# Mutating a minibinder against Pseudomonas 3-isopropylmalate dehydratase large subunit

Target sequence: MRSILAVLSLLALAGCSSVPSDEVQPVPEKRLLAYQQATAHSTQLTVERDTGFLGAGCFVAFSIDRQLVARIGASESASFHVPPGTHVVGIGIDEEGDGLCSKGYLRRELAVTLAAGETGRFRILSDNRIGYDIRQLD

Starting binder sequence: DEEEQRIVRAVLDDLLFIYQSLQGSPDLTPQQKEEIERIFRRYYEKLKKAEKGGDVDEAVRLFGEAAKLVERVLEQ

In silico complex, binder last:
Amino acid sequence: MRSILAVLSLLALAGCSSVPSDEVQPVPEKRLLAYQQATAHSTQLTVERDTGFLGAGCFVAFSIDRQLVARIGASESASFHVPPGTHVVGIGIDEEGDGLCSKGYLRRELAVTLAAGETGRFRILSDNRIGYDIRQLD
Amino acid sequence: DEEEQRIVRAVLDDLLFIYQSLQGSPDLTPQQKEEIERIFRRYYEKLKKAEKGGDVDEAVRLFGEAAKLVERVLEQ
Repeated sequence: MRSILAVLSLLALAGCSSVPSDEVQPVPEKRLLAYQQATAHSTQLTVERDTGFLGAGCFVAFSIDRQLVARIGASESASFHVPPGTHVVGIGIDEEGDGLCSKGYLRRELAVTLAAGETGRFRILSDNRIGYDIRQLD
Repeated sequence: DEEEQRIVRAVLDDLLFIYQSLQGSPDLTPQQKEEIERIFRRYYEKLKKAEKGGDVDEAVRLFGEAAKLVERVLEQ
């Protein structure tokens, strides 16, 4: 019982789930690493990270098909052009992050199937029980 | 002022993100996780006080201190 009760107490004190941002800014180009050009028959995939102070926190690594495609800060969004079909989107630790931003563990993945012309929309959020997560909106 | 309080809150949110990601790590021992919890709990309280006063310089200093202590735990 030594640390489990104290860990739960800390989580309860920090306790709020994140909320969507009212003021979303685009991820700067230097942190957009792939899938930025439309191709014939491409579909669109968008991601938005819940609110926080822009530029102050750790980035979250965003991947498509386990390829790093962006480093996303709080209250930021990005769009990607991917082929139609099934993709795996995911979030992870920012390995280029300063200090401890690169030292932990985060892995959440989900599959999405997109038809030509369809837009997949995703949200990066924190939950008071499970930490950071990614969910599809629609 | 309110902008300074928001900046300190962002530092606090960073601390909480880092804490959660470290606690989820399969590479850390229970002893390391316990030590990290004690560090973050103490600095969380100090950062909440700094947030109330909008003290950005103190928040940055506190975060740096917490980070150094956590890095030492990771080297064990």

Every structure and outcome described here came from computational prediction, and none was confirmed by experiment.

## The flanking helices and the middle of helix 1

Predicted affinity for the variant combining E37W, R41V and E71N went down. In the starting design, the first baseline, E37 on helix 2 lay against target A6, R41 brushed target A6 and S9, and E71 on helix 3 grazed target G99 and L100. The variant could not be placed reliably on the target, so there were no new contacts to explain the loss.

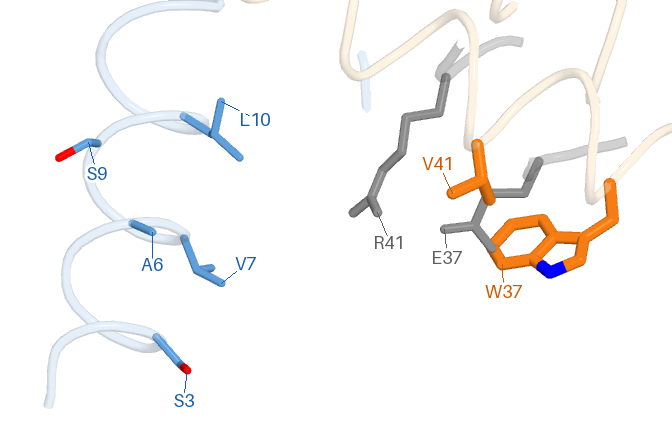
E37W and R41V near target A6, S9 and L10, with old side chains in gray, new ones in orange and target residues in blue. These views use one predicted model apiece and draw its polar contacts as dashes; some don't hold up in repeat predictions, and the text doesn't count them.

The next variant carried Q20V, R41S and L74R, and it appeared to impair binding in the model. The original residues made only light contact: Q20 with target G131 and Y132, R41 with target A6 and S9, and L74 with target L100 and K103. An arginine near that lysine might be repelled, but the binding pose was too uncertain to tell.

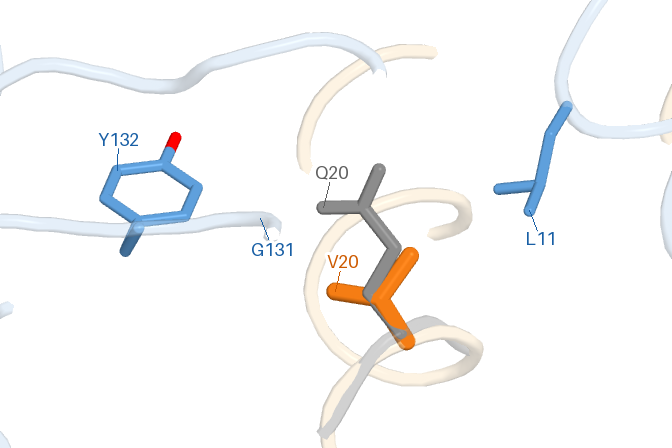
Q20V, laid onto the earlier design's pose, near target L11, G131 and Y132.

F17W with S25W appeared detrimental to predicted binding. F17 had nestled against target C58, V60 and Y132, a largely nonpolar surface suited to a phenyl ring, while S25 skimmed target Y105. Tryptophan may have been too bulky at either position, although no dependable pose emerged to show it.

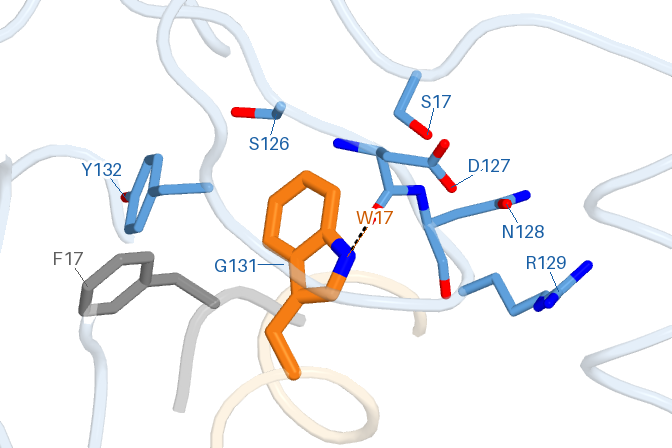
F17W with target S17, S126, N128 and Y132.

With D13Q and S21A in place, the baseline was predicted to be outperformed by a wide margin. D13 had lacked a steady partner, whereas Q13 hydrogen-bonded to target S126 and made a backbone hydrogen bond with target Y132. A21 kept the serine's contact with target G104 and its backbone-to-backbone bond with target Y105, and added packing on target I93, a natural partner for a methyl group.

The pose also shifted. Q20 now met target L106 and bonded to the backbone of target Y132, and A10 reached target G52, while P26 left target Y105. Either mutation could have driven the gain, and both were carried into the new baseline.

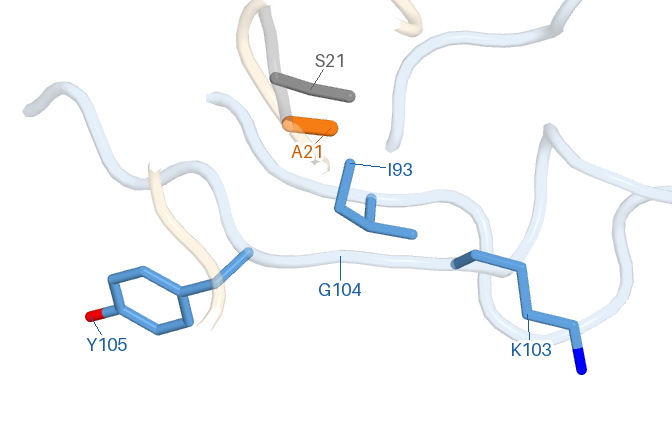
S21A beside target I93, K103, G104 and Y105.

## Helix 1 and its polar contacts

Predicted affinity for the Q13R, D14E and E71D variant fell sharply. These mutations replaced the glutamine bonded to target S126 and Y132, lengthened the aspartate resting on target G57, and shortened the glutamate lying against target L100. Keeping both acidic charges was not enough, though without a trustworthy pose the cause remained open.

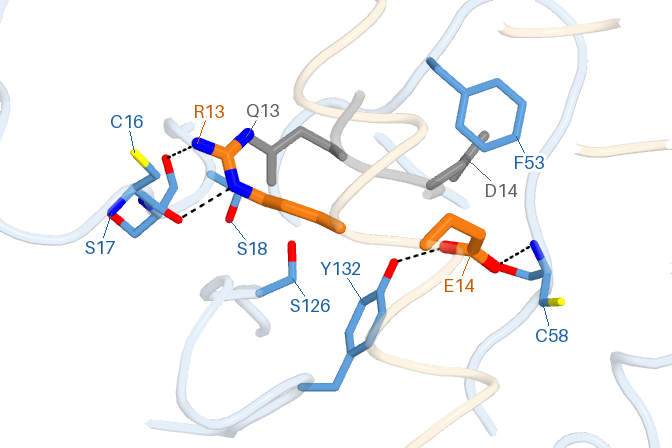
D14E and Q13R among target F53, C58, S126 and Y132.

D14S, Q23M and R41L were modeled together, and they appeared to impair binding severely. Q23 had no lasting contact and R41 only brushed target S9 and L13, which made the loss of D14's fit against target G57 a plausible cause. That remained a guess, since the variant had no reliable placement.

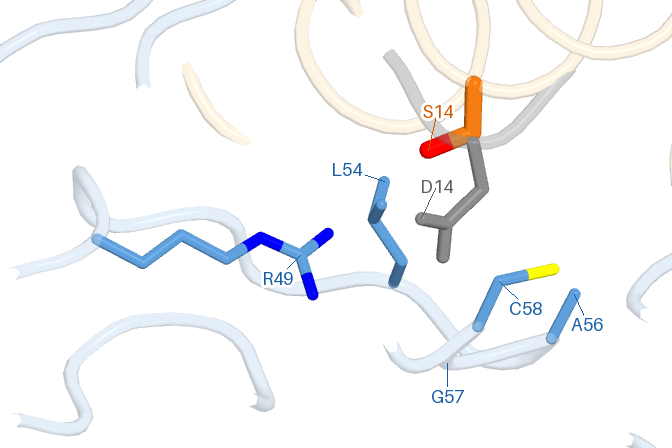
D14S near target R49, A56, G57 and C58.

The combination of L16D, Y19V and Q20R appeared strongly detrimental to predicted binding. L16 had grazed target L10 and Y19 had packed on it, but neither replacement held a contact. In a shifted pose, R20 kept target G131 and bonded to the backbone of target N128, giving up the glutamine's contacts with target L106 and Y132. A21 also lost target I93, so the new hydrogen bond seemed poor compensation for the packing surrendered.

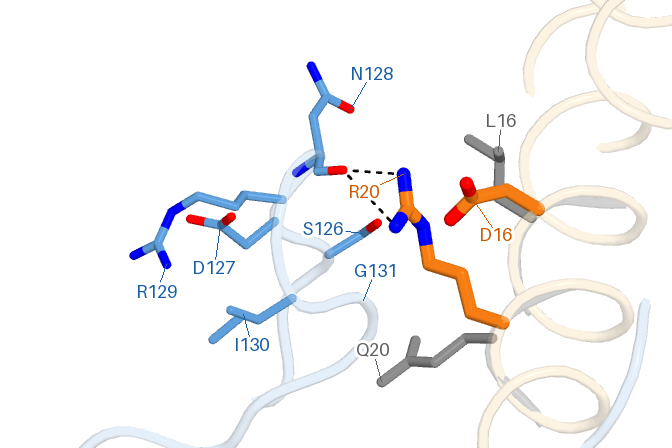
Q20R and L16D near target D127, N128 and G131, with the old binder laid onto the new pose.

When D14N, L22F and E71P were introduced, the baseline remained the better predicted binder. The variant adopted a different pose, in which N14 only skimmed target N128 instead of resting on target G57. F22 and P71 lost their predecessors' contacts with target K103 and L100, respectively. Proline may also have disturbed helix 3, since it cannot donate a backbone hydrogen bond.

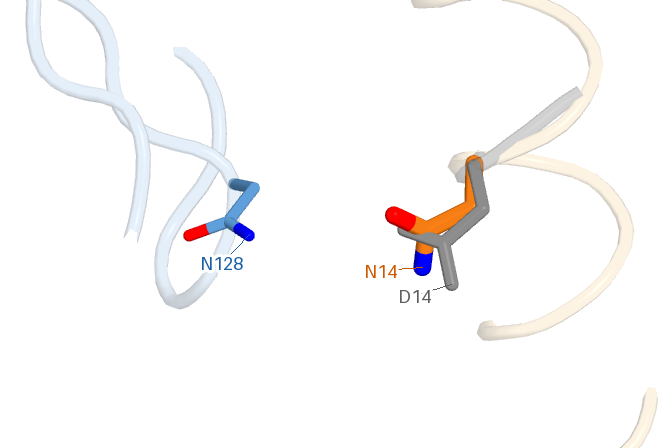
D14N near target N128, with the old binder laid onto the new pose.

Predicted affinity for the Q20R and E37Y variant dropped steeply. Y37 merely traded a faint contact with target A6 for one with target L10. R20 hovered near target L11, N128, R129 and G131, without the glutamine's bond to the backbone of target Y132. F17 lost target V60, and both F17 and A21 lost target I93. Packing on I93 had now suffered in both variants containing R20, suggesting that the longer, charged side chain unseated helix 1.

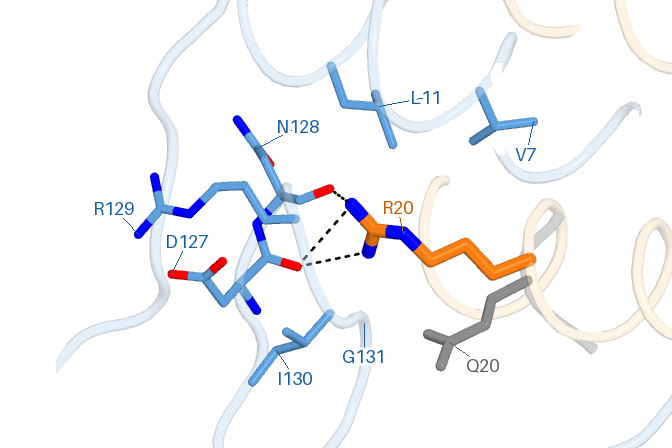
Q20R among target L11, N128, R129 and G131.

## The ends of helix 1 and the following loop

The model next received Q13P, S25D and K48E, which appeared to impair binding greatly. P13 packed on target F53 but lost the hydrogen bonds to target S126 and Y132, and Q20 lost its packing on that tyrosine too. D25 stayed against target G104, and position 48 remained without a partner. L74 gained target K103, but this apparently could not offset the missing bonds and a proline within the main binding helix.

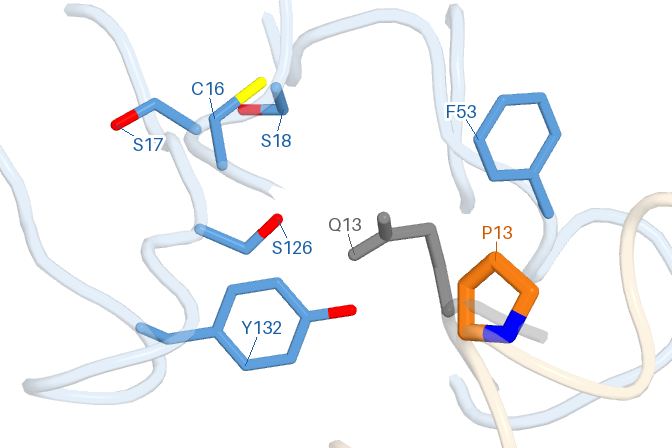
Q13P near target S18, F53, S126 and Y132.

I18V, A21I and G24L together appeared highly detrimental to predicted binding. The shorter V18 kept target L100 but no longer reached target C58. I21 retained target I93 and the backbone bond with target Y105, while exchanging packing on target G104 for Y105. L24 also settled on Y105, and L74 on target K103. However, F17 lost target I93 and Q20 lost target L106, so the added bulk may have propped the helix away from the surface.

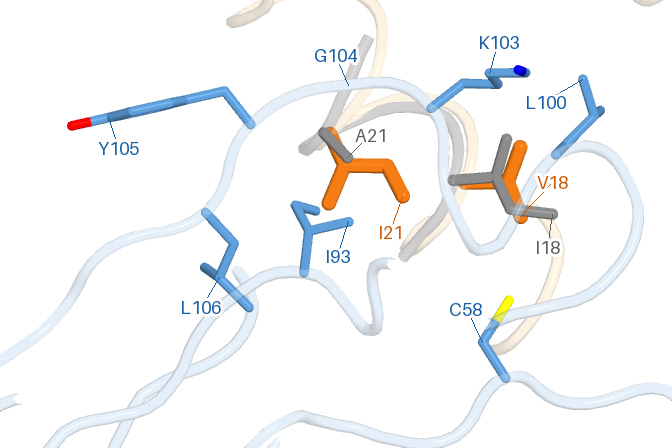
A21I and I18V among target C58, I93, L100 and Y105.

With V11K, G24E and K48E, the baseline was outperformed as a predicted binder. G24 had only grazed target Y105, whereas E24 formed a salt bridge with target R108. Positions 11 and 48 had no steady contact before or after, making that charge pair the likeliest explanation, although it was not tested alone. P26, E37 and L74 gained packing on target Y105, A6 and K103, respectively, while A10 left target G52 and Q20 left target L106. All three mutations entered the baseline.

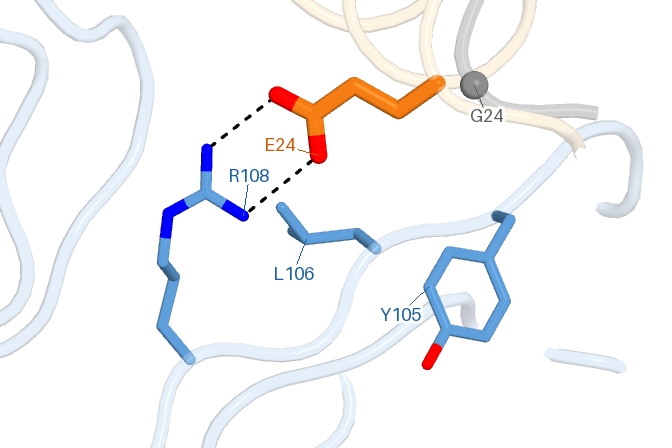
G24E beside target Y105, L106 and R108.

Predicted affinity for the D1S, I7E and A10G variant stayed about the same. Position 1 remained free of steady contacts, E7 lay on target L54 where I7 had lain on target F53, and G10 still skimmed F53. Q20 picked up target V7. The start of helix 1 seemed fairly tolerant, and the baseline was kept.

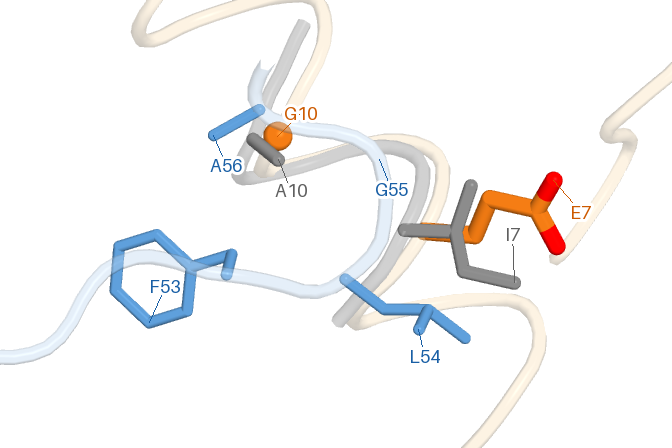
I7E and A10G near target F53, L54 and A56.

Modeled together, I7L, D14P and R41N appeared to weaken binding substantially. P14 packed on target F53 and G57 but lacked the hydrogen bond that D14 made to the backbone of target C58 in this baseline. L7 lost target F53, and N41 lost the arginine's bond to target S9 and packing on target L10. As the pose shifted, Q13 gained contacts with target S18 and S126, but A21 lost target I93, and Y19 and Q23 lost target L10 and V7. Another proline within helix 1 was a reasonable suspect.

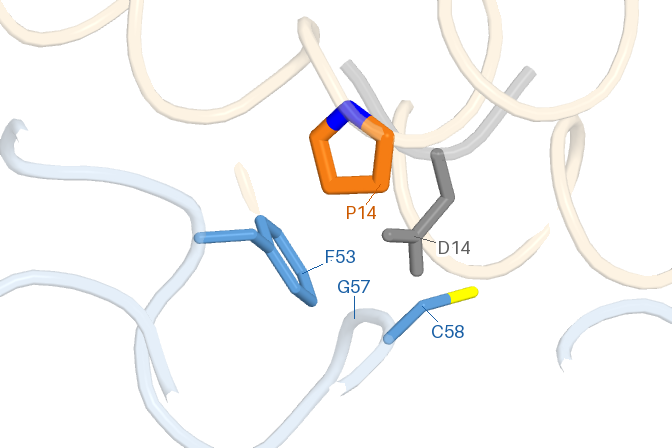
D14P beside target F53, G57 and C58.

S25D with E58A appeared detrimental to predicted binding. Little changed locally: D25 rested on target G104 as the serine had, and binder position 58 had no steady contact in either form. Elsewhere, F17 lost target V60, and Q20 lost target G131 and its bond to the backbone of target Y132. Those losses fitted the outcome, but how the mutations caused them was unclear.

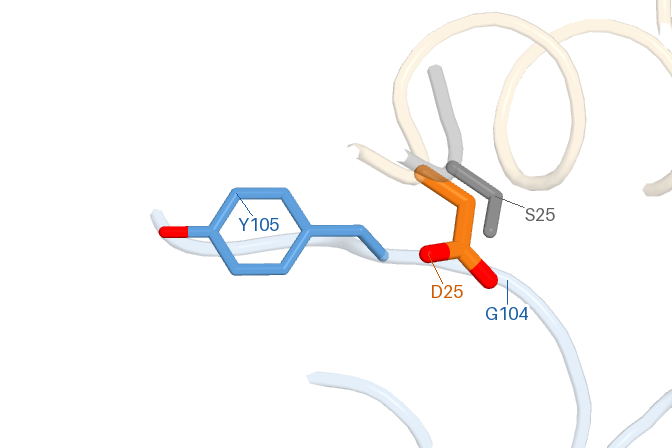
S25D next to target G104 and Y105.

## Helix 3 and the contacts around target Y105

Once D1S, F40Y and V70L were added, the baseline was predicted to be the weaker binder. L70 packed on target L100 as valine had, perhaps fitting it better with a longer nonpolar side chain. Y40 brushed target N128, whereas F40 had brushed target L10, and S1 made no steady contact.

The pose shifted, letting R9 bond to the backbone of target S17, Q13 make a backbone hydrogen bond with target Y132, and L16 pack on target N128. Meanwhile Y19 and Q23 released target V7, and Y19 also left target L10. The gain could not be assigned to one mutation, and all three were carried forward.

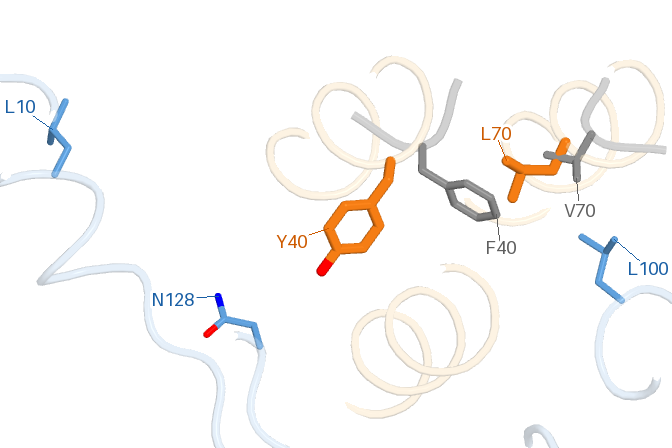
V70L and F40Y with target L10, L100 and N128.

Predicted affinity for the E24D and A67G variant went down markedly. E24 had packed on target Y105 and paired with target R108, but the shorter D24 only grazed the tyrosine and lost the salt bridge. G67 stayed in faint contact with target L100, though glycine may have loosened helix 3. R9's bond to target S17 and L16's packing on target N128 also disappeared.

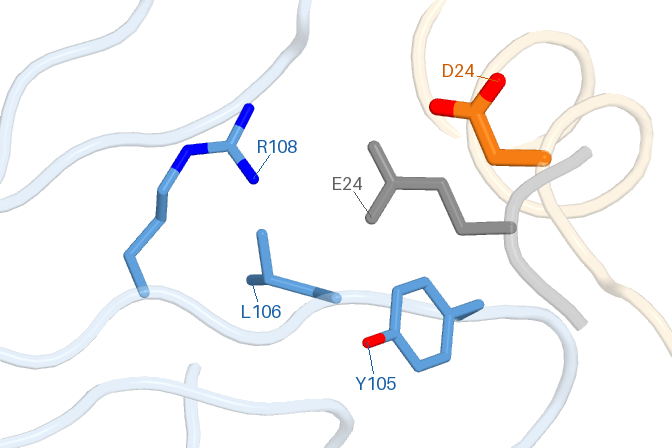
E24D near target Y105, L106 and R108.

A variant with D14N, F17W and S25M appeared, when modeled, to impair binding heavily. In the baseline, F17 fitted among target C58, V60, I93, L106 and Y132, D14 bonded to the backbone of target C58, and S25 lay on target G104. As with the earlier F17W variant, no credible pose was found. This was consistent with a site too snug for tryptophan, without isolating that mutation.

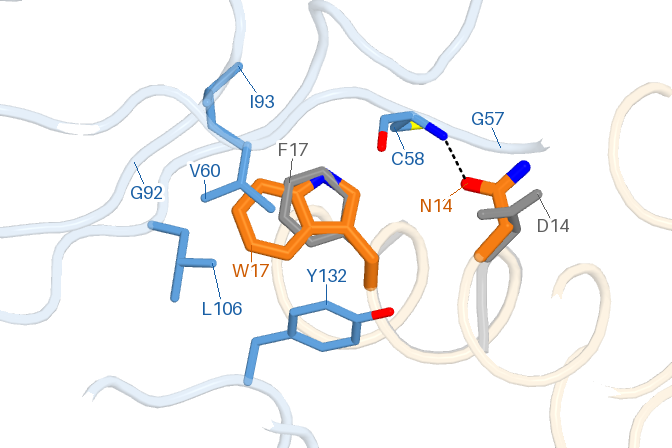
F17W and D14N among target G57, C58, V60, I93 and Y132.

L22A with E24D appeared very detrimental to predicted binding. A22 lost the leucine's packing on target K103 and only brushed target G104. This time D24 kept both target Y105 and the salt bridge with target R108, so a broken charge pair could not explain both E24D results. R9 again lost its bond to target S17, while A21 left target I93 and S25 left target G104. The shorter acid may have reached the arginine only at the expense of the helix's fit, or the missing leucine may have been responsible.

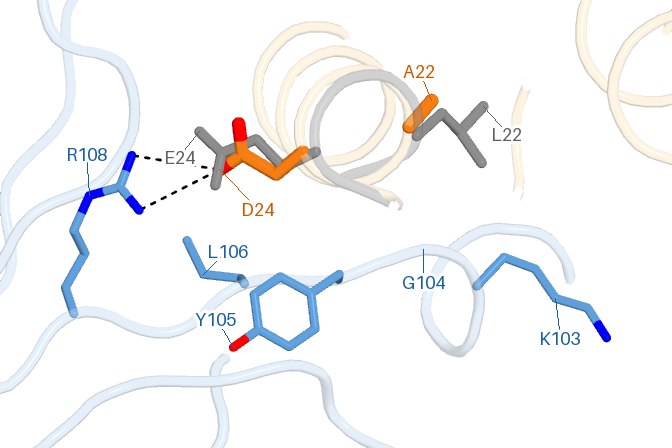
E24D and L22A beside target K103, G104, Y105 and R108.

## The whole interface

The best design overall carried D1S, V11K, D13Q, S21A, G24E, F40Y, K48E and V70L. It had a confidently modeled interface and was predicted to bind far better than the starting design.

Final binder sequence: SEEEQRIVRAKLQDLLFIYQALQESPDLTPQQKEEIERIYRRYYEKLEKAEKGGDVDEAVRLFGEAAKLLERVLEQ

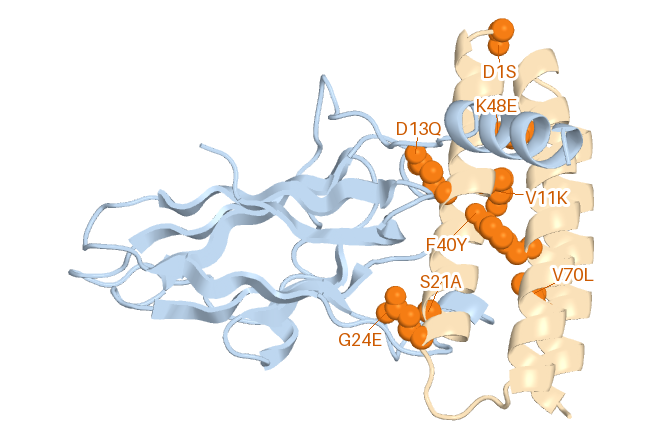
The final complex, with the target in pale blue, the binder in pale orange and side chains that differ from the start as orange spheres.

Because every variant combined mutations, preferences at single positions remained inferences. The predictions favored a nonpolar core on helix 1: F17 among target C58, V60, I93, L106 and Y132, I18 against target C58 and L100, and a small A21 beside target I93, with its backbone bonded to target Y105. Leucines supported this core, L16 on target D127, N128 and Y132, L70 on target L100, and L22 and L74 on target K103.

Around the core, the predictions favored polar residues of the right length: Q13 and Q20 bonding with target Y132, D14 with the backbone of target C58, and E24 pairing with target R108. R9 added a bond to the backbone of target S17. They disfavored variants with proline inside a helix, any tested replacement of D14, tryptophan at 17, arginine at 20, a bulky residue at 21, or aspartate at 24 or 25.